Target, a C-type lectin domain-containing protein from Chrysomelinae (possibly a single domain of it): MLFDYIYHFKNSKNMVRVAIYQIYFLFLCSLTSTLVIATRKDEGWERVYANNITSVIPLHYYGGKSYYMGTHFRATYHQAIAFCEQIHMTLLSIRSYEENERIYKFIREASVGNEYWTSGTRLVDGFSWLWLPYGERIDYTNWSNGQPSDVNEKCLQLWVVNGKLHWNDRPCDVKFWFICERFDNANVGPSF

Starting design, a 64-residue minibinder: DDDDEYEITVQYADGKKATATVPADGDEYIVVFQYEDNLIVIELDKGIVKEVIIIDLDELFDDD

Backbone model:
């Protein structure tokens, strides 16, 4: 399989184009989609933009992390985990009041929606709240009043209510927006 | 500079193309194109492609 990249840099009258080639052997290409970048633009894609979303999202930085907000689909807890992992990130954890406020600011600026998955869950033992993938105990919390409320709601969701970002337990198969995180620099992962 | 931009072009196997404009403001960007049931996720740093990932939404949305 071959991938080629072509850059078209625009600011100096030069353009930077990303050329992505995905070549499948005939045995594997029964129903697969193929991606090829040409050196010029054509129309047609504007209808796809109207029906299929294209996003350009700056990575948000805070406290040694980069954050990405998924804007193309809402996901179950496990789908959000899987998506973040496929882009070499992990589903969000919030470890301080200051981080919670900064995530609220990110959500407000992006204006995508009011309900987001985090990696927080009690699926492992039915009652202990942990951040995945490392299984760290959740120390800082920002539960809404009366939450967590239902033993069958085992996944940690953020929601924007009354101008604040609060936490709620929800069934893990409900679809919400989500935020991925990645720790910056060589010191990877949370401290153990 | 605020006037500087990168232009990212994706062409699909059927010959269709998509383009997005990305600010050249020093930030890292994730650009996502959706075509049919695929997301093409591109991480850019100052016009340099750091990563390209293709995600099959049908596989991701399998609720088994």
């Amino acid at each position: 399989m071959l991938f080629d990249y072509i850059y078209h840099f625009k600011n100096s009258k030069n353009m930077v184009r990303v050329a992505i080639y995905q070549i499948y052997f005939l045995f594997l290409c029964s129903l697969t989609s193929t991606l090829v970048i040409a050196t010029r633009k054509d129309e047609g894609w504007e209808r796809v933009y109207a029906n299929n979303i294209t996003s350009v999202i700056p990575l948000h930085y805070y406290g040694g992390k980069s954050y990405y907000m998924g804007t193309h689909f809402r996901a179950t807890y496990h789908q959000a985990i899987a998506f973040c992992e496929q882009i070499h990130m992990t589903l969000l954890s919030i470890r301080s009041y200051e981080e919670n406020e900064r995530i609220y600011k990110f959500i407000r600026e992006a204006s995508v929606g009011n309900e987001y998955w985090t990696s927080g869950t009690r699926l492992v033992d039915g009652f202990s709240w942990l951040w995945l993938p490392y299984g760290e105990r959740i120390d800082y919390t920002n539960w809404s009043n009366g939450q967590p409320s239902d033993v069958n709601e085992k996944c940690l969701q953020l929601w924007v209510v009354n101008g604040k970002l609060h936490w709620n337990d929800r069934p893990c198969d409900v679809k919400f927006w989500f935020i991925c995180e990645r720790f910056d620099n060589a010191n990877v992962g949370p401290s153990f | 500079d605020d006037d500087d931009e990168y232009e990212i072009t994706v062409q699909y196997a059927d010959g269709k193309k998509a383009t997005a404009t990305v600010p050249a403001d020093g930030d890292e960007y994730i650009v996502v194109f959706q075509y049919e049931d695929n997301l093409i996720v591109i991480e850019l740093d100052k016009g340099i492609v750091k990563e390209v990932i293709i995600i099959d939404l049908d596989e991701l949305f399998d609720d088994d």

In the starting model, the binder's third strand paired with the target strand around S55 and I57. Its fourth and fifth strands and its helix covered target H72, F73 and the helix bearing F83 and I87, while its first strand lay against the target's N-terminal region. All structures and binding outcomes here were computed, not measured.

## Variant 1: positions 8 and 30

With I to V at position 8 and I to M at position 30, the binder was predicted to bind more tightly, and this became the working design. In the first strand, the smaller V8 gave up contact with target V18. In the third, M30 kept the backbone hydrogen bonding to target I57 and the packing against L59 and Y68. Flexible methionine may have fitted that hydrophobic patch better, but neither substitution was tested alone.

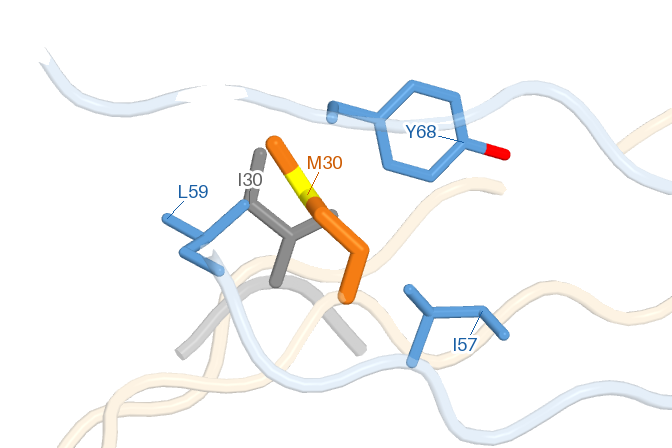
I to M at position 30 beside target I57, L59 and Y68, with the old side chain gray, the new one orange and target residues blue. Throughout, dashed lines are the polar contacts of just the one model drawn; the text counts only contacts that most of the models share.

## Variant 2: positions 12 and 32

Y to E at position 12 and V to T at position 32 gave a variant predicted to bind more weakly. Position 12 had no stable target contact either way. In the third strand, T32 stayed paired with target S55 and gained a hydrogen bond to H72, but lost its packing against Y68. Binder Q34 also lost its hydrogen bond to H72. A polar group may have been a poor trade for hydrophobic contact here.

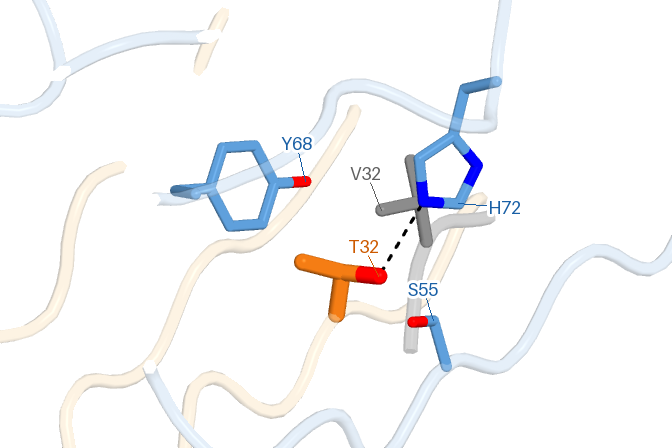
V to T at position 32, with target S55, Y68 and H72.

## Variant 3: positions 34 and 46

After Q to R at position 34 and K to Y at position 46, predicted binding was weaker. Late in the third strand, Q34 had paired with the backbone of target I53 and hydrogen-bonded to H72. R34 only grazed target R47, N51 and I53, so the strand's end may have lost an anchor. In its loop, binder Y46 merely brushed target Y24.

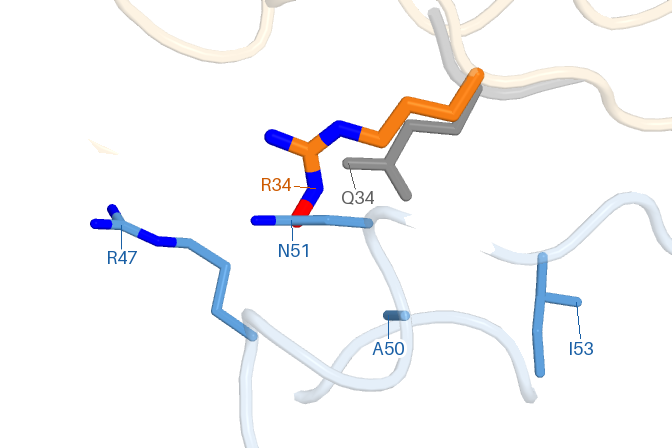
Q to R at position 34, with target R47, A50, N51 and I53 and the old binder overlaid on the new pose.

## Variant 4: positions 13 and 29

The variant with A to S at position 13 and Y to V at position 29 was predicted to bind more weakly. Binder S13, in a loop, added only a glancing contact with target T34. At the start of the third strand, Y29 had covered target V56, I57 and P58, whereas V29 no longer reached I57. The broad aromatic ring probably suited this nonpolar stretch better.

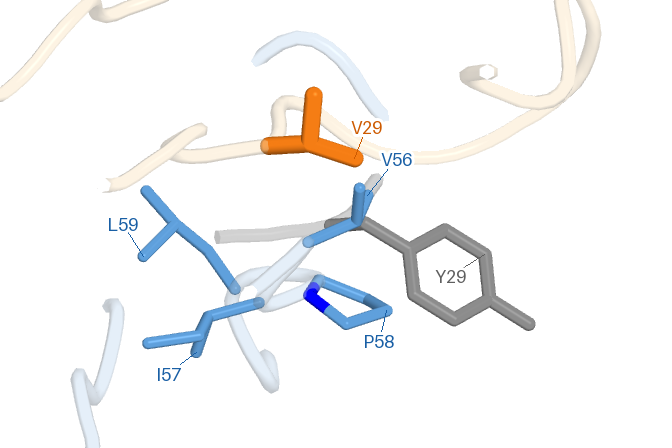
Y to V at position 29, with target V56, I57, P58 and L59.

## Variant 5: positions 9 and 13

T to L at position 9 with A to N at position 13 left predicted binding about the same, and the working design was retained. Neither position had held a stable contact before. Binder L9 now paired with the backbone of target A19 and packed against Y21, while N13 lay against target N14 and M15. These additions around the first strand brought no evident benefit.

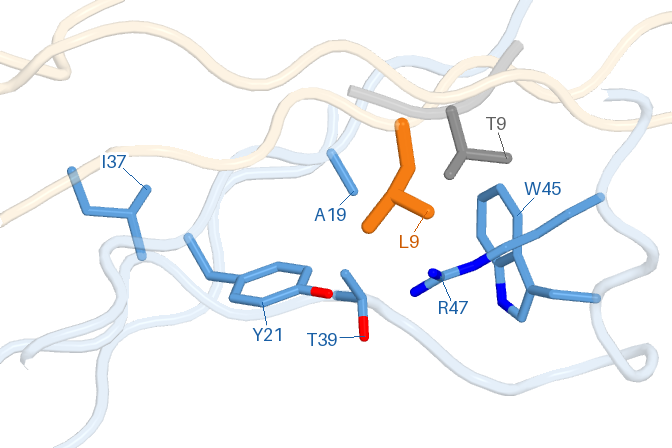
T to L at position 9, with nearby target residues including A19 and Y21.

## Variant 6: position 63

D to E at position 63 made no appreciable difference to predicted binding and was not kept. Near the end of the binder's helix, the longer side chain just reached target Q79, which aspartate had not. The charge was unchanged, and so light a touch probably mattered little.

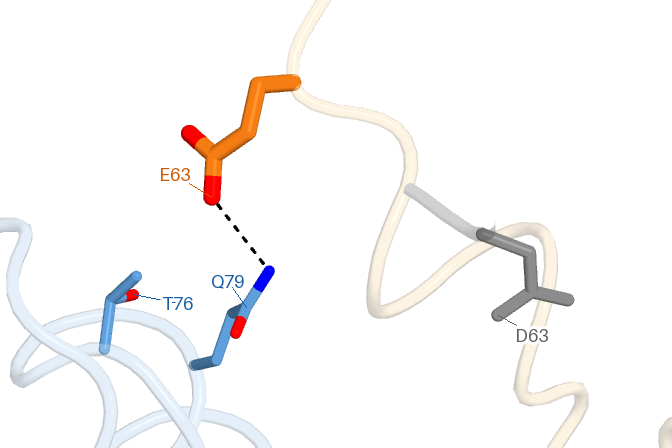
D to E at position 63, with target T76 and Q79 and the old binder overlaid on the new pose.

## Variant 7: position 28

E to I at position 28 produced a binder predicted to bind more tightly, which became the working design. In the loop before the third strand, both residues hydrogen-bonded through the backbone to target L59 and packed against it. Isoleucine plausibly made a better neighbor for leucine than a charged carboxylate did. The pose also shifted, bringing binder D4 against target Y24 and pairing binder E5 with target F25.

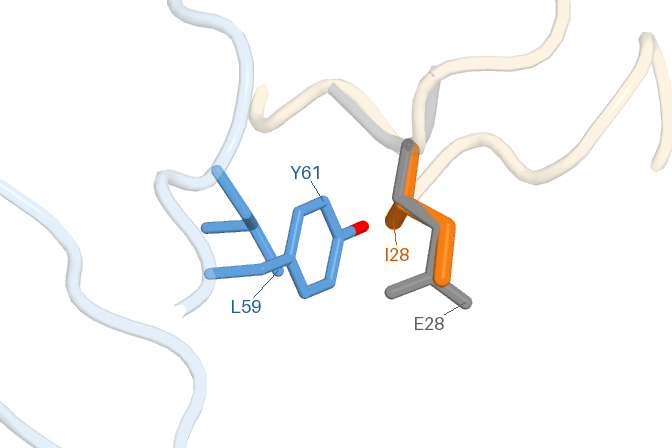
E to I at position 28, with target L59 and Y61 and the old binder overlaid on the new pose.

## Variant 8: positions 34, 40, 43 and 59

This variant combined Q to M at position 34, I to A at position 40, E to D at position 43 and E to T at position 59. It was predicted to bind much more weakly. Binder M34 still paired with target I53 and packed against H72, but lost glutamine's hydrogen bond to the backbone of A50. In the fourth strand, A40 lost a faint contact with target V18, while D43 kept the salt bridge to target R182. In the helix, T59 lost a hydrogen bond to target S12. The drop could not be assigned to any one substitution.

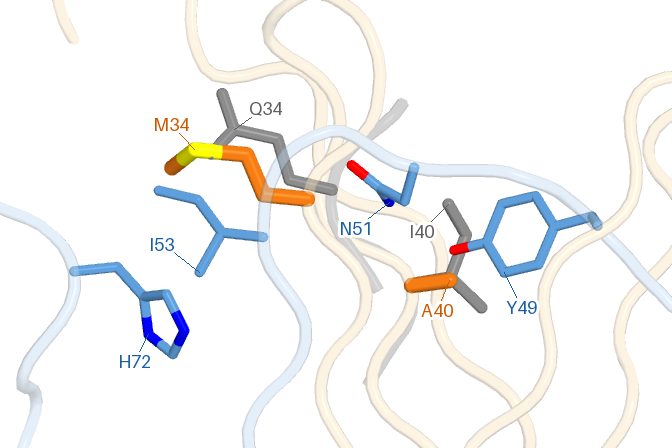
Q to M at position 34 and I to A at position 40, with target Y49, N51, I53 and H72 and the old binder overlaid on the new pose.

## Variant 9: positions 8, 11, 16 and 28

Weaker binding was predicted for V to I at position 8, Q to E at position 11, K to D at position 16 and I to E at position 28. In the shifted first strand, I8 paired with target V16, and E11 lost glutamine's hydrogen bonds to target A19 and Y21. Binder position 16 remained without stable contacts. E28 put a charge back beside target L59, undoing a substitution that had helped by itself, which probably contributed.

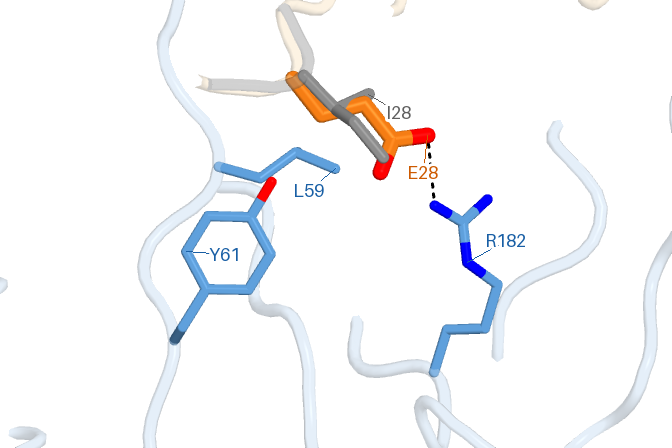
I to E at position 28, with target L59, Y61 and R182 and the old binder overlaid on the new pose.

## Variant 10: positions 6, 35, 52 and 53

Y to S at position 6, Y to S at position 35, V to I at position 52 and I to V at position 53 together weakened predicted binding. The serines gave up packing against target Y24 and a light touch on N52, respectively. In the fifth strand, I52 added target V18 to its contacts with Y7 and I20, but V53 only skimmed target Q86 and I87, where isoleucine had packed. The lost bulk may have outweighed that gain.

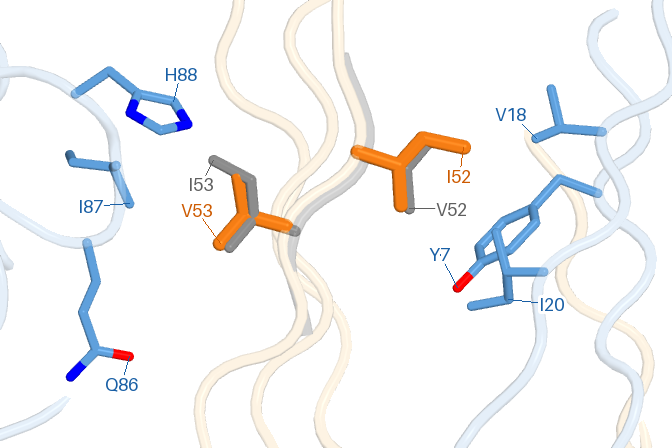
V to I at position 52 and I to V at position 53, with target Y7, V18, I20, Q86, I87 and H88 and the old binder overlaid on the new pose.

## Variant 11: position 32

With V to I at position 32, the binder was predicted to bind about as tightly as before, so valine stayed. I32 preserved the pairing with target S55 and packing against H72, and also reached Y68. Elsewhere, binder L39 and L57 lost contact with target F83 and F73, respectively. The site appeared to accept either branched hydrophobic residue.

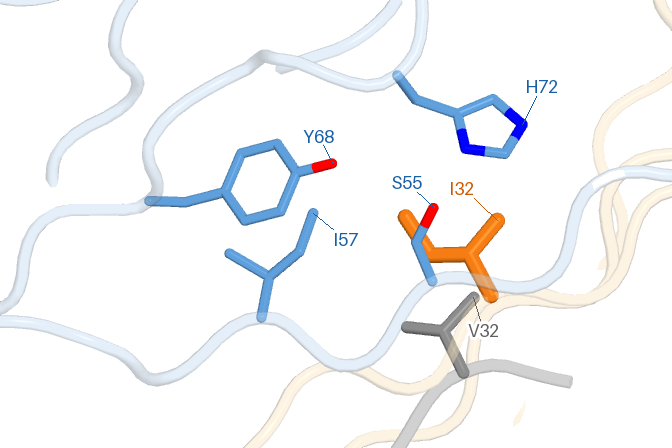
V to I at position 32, with target S55, I57, Y68 and H72.

## Variant 12: position 7

Predicted binding was essentially unchanged by E to F at position 7, and the working design stood. Binder E7 had paired with target I23 and packed against F25, whereas F7 paired with target F9. The first strand thus changed partners at no apparent cost, suggesting that its placement was loosely defined.

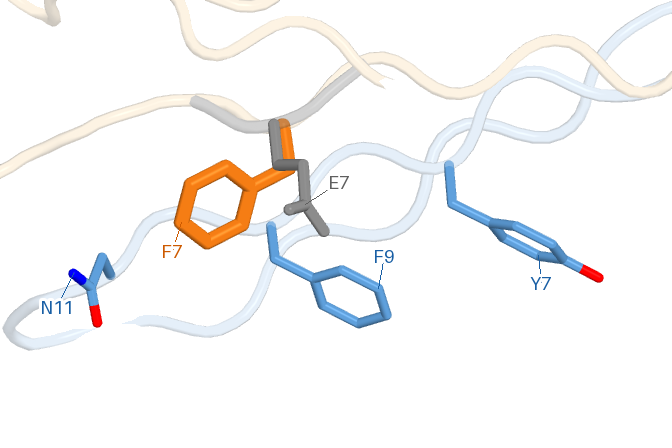
E to F at position 7, with target Y7, F9 and N11 and the old binder overlaid on the new pose.

## Variant 13: positions 6 and 61

Y to M at position 6 and F to Y at position 61 yielded a variant predicted to bind far more weakly. In the first strand, M6 lost tyrosine's packing against target Y24. In the helix, Y61 kept contact with target Q79 but left F73. The added hydroxyl may have suited that hydrophobic spot poorly, although either substitution could have caused the drop.

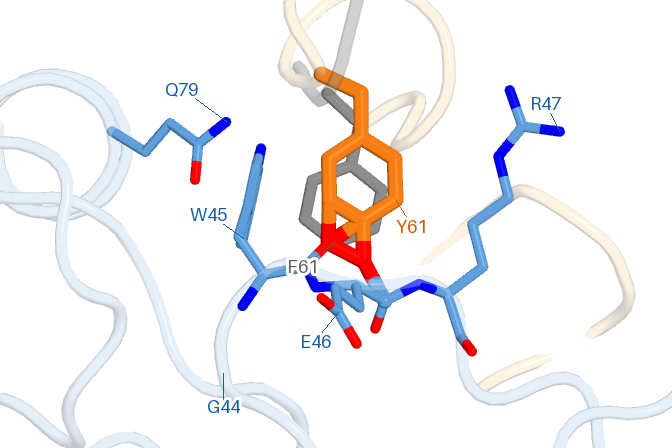
F to Y at position 61, with target G44, W45, E46, R47 and Q79 and the old binder overlaid on the new pose.

## Variant 14: position 49

V to I at position 49 left the binder predicted to bind about equally well, and it was not carried forward. In the fifth strand, I49 kept valine's packing against target Y5 and extended to I20 and Q22. There was room for the extra carbon, but no evident reward.

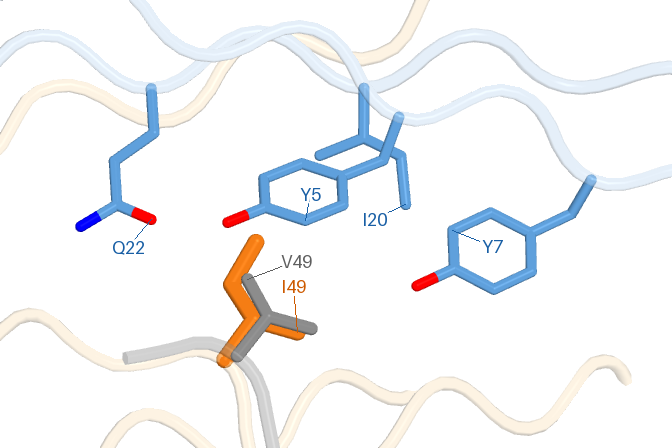
V to I at position 49, with target Y5, Y7, I20 and Q22.

## Variant 15: positions 9, 37, 44 and 51

T to A at position 9, D to N at position 37, L to V at position 44 and E to K at position 51 had little net effect on predicted binding and were not adopted. The binder took a different pose. Its A9 lost the pairing with target Y21 and only brushed I6 and Y7, while its N37 and V44 held no stable contacts. Binder K51 gave up glutamate's hydrogen bond to target H88 and sat near the like charge of R182. These contacts did not explain the even outcome.

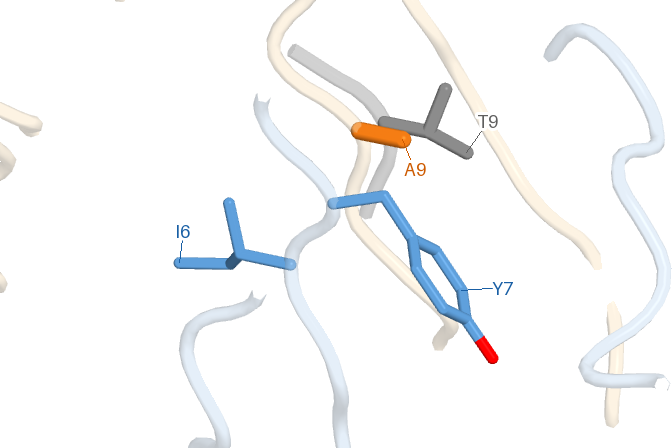
T to A at position 9, with target I6 and Y7 and the old binder overlaid on the new pose.

## Variant 16: position 31

With V to T at position 31, the binder was predicted to bind much more weakly. In the middle of the third strand, both residues touched target S55 and V56 only lightly, so the local contacts did not account for the drop. The pose shifted, and binder D4 and E5 left target Y24 and F25. Replacing a methyl with a hydroxyl may have disturbed hydrophobic packing that supported the pairing strand.

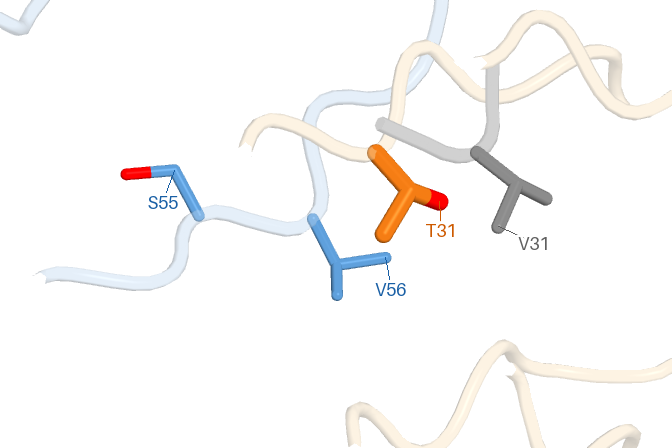
V to T at position 31, with target S55 and V56.

## Variant 17: positions 1, 7, 61 and 63

D to E at position 1, E to F at position 7, F to L at position 61 and D to L at position 63 gave a variant predicted to bind more tightly. It became the working design. Binder E1 made no stable contact. The first strand changed register, with F7 pairing with target Y21 and packing against L28, and T9 pairing with target A19. In the helix, L61 stayed against target F73 and made a backbone hydrogen bond to Q79, while L63 brushed target A82. F7 alone had made no difference, so the gain probably came from the other substitutions or the combination.

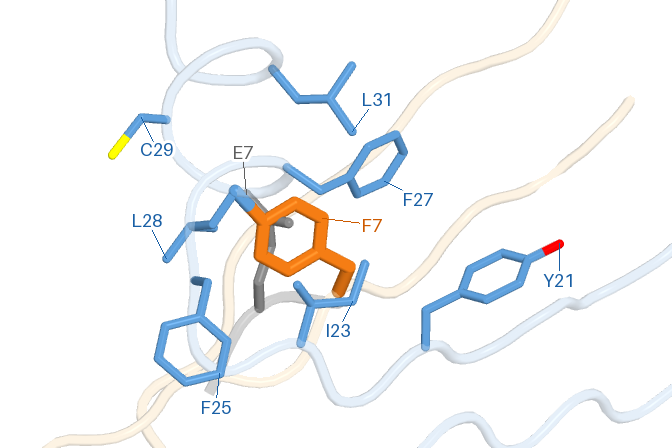
E to F at position 7, with nearby target residues including Y21, I23, F25 and L28.

## Variant 18: positions 30 and 61

Far weaker binding was predicted after M to P at position 30 and L to M at position 61. Binder M61 kept leucine's contacts with target F73 and Q79. P30 packed against target Y68 and I87, but lost L59 and the backbone pairing with I57. Proline has no amide hydrogen to donate and fits poorly within a strand, making it the likelier cause, though it was not tested alone.

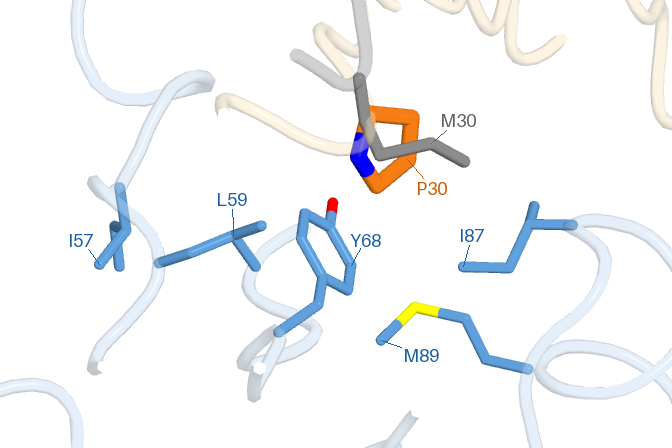
M to P at position 30, with target I57, L59, Y68, I87 and M89.

## The final design and the target's preferences

Variant 17 was the best overall, predicted to bind far more tightly than the starting design, with a confidently modelled interface. It carried the substitutions from variants 1, 7 and 17.

Final sequence: EDDDEYFVTVQYADGKKATATVPADGDIYMVVFQYEDNLIVIELDKGIVKEVIIIDLDELLDLD

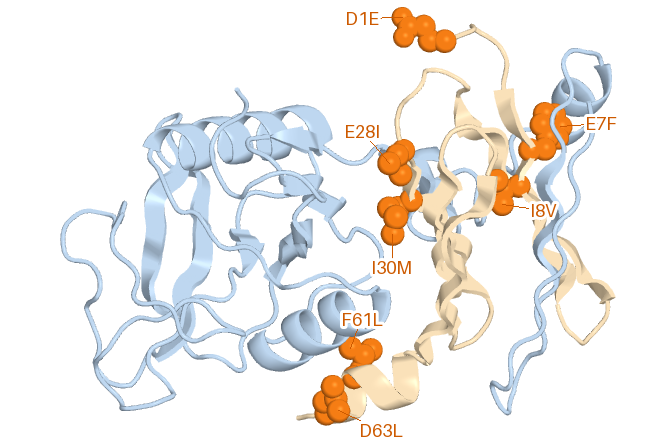
The final complex, with the target pale blue, the binder pale orange and side chains that differ from the start as orange spheres.

The predictions favored an unbroken binder strand from positions 28 to 34, paired with target L59, I57, S55 and I53. The clearest support, from single substitutions, was for isoleucine over glutamate at 28 and valine over threonine at 31. Variants with several substitutions also pointed to tyrosine at 29, methionine at 30 and glutamine at 34, while valine or isoleucine served at 32.

Beside that strand, the favored models covered target F73, F83 and I87 with hydrophobic side chains at binder positions 39, 41, 53, 55, 57, 60 and 61, most of them never varied. Binder E43 and E51 met target R182 and H88. The first strand ended up paired along target R17 to Y21, but its partners changed often, making it a less certain guide.

The predictions argued against a carboxylate at 28 and threonine at 31 and, less directly, against proline at 30, threonine at 32, tyrosine at 61 and smaller side chains at 6, 29 and 53. Simply adding a carbon at 32, 49 or 63 brought no predicted gain.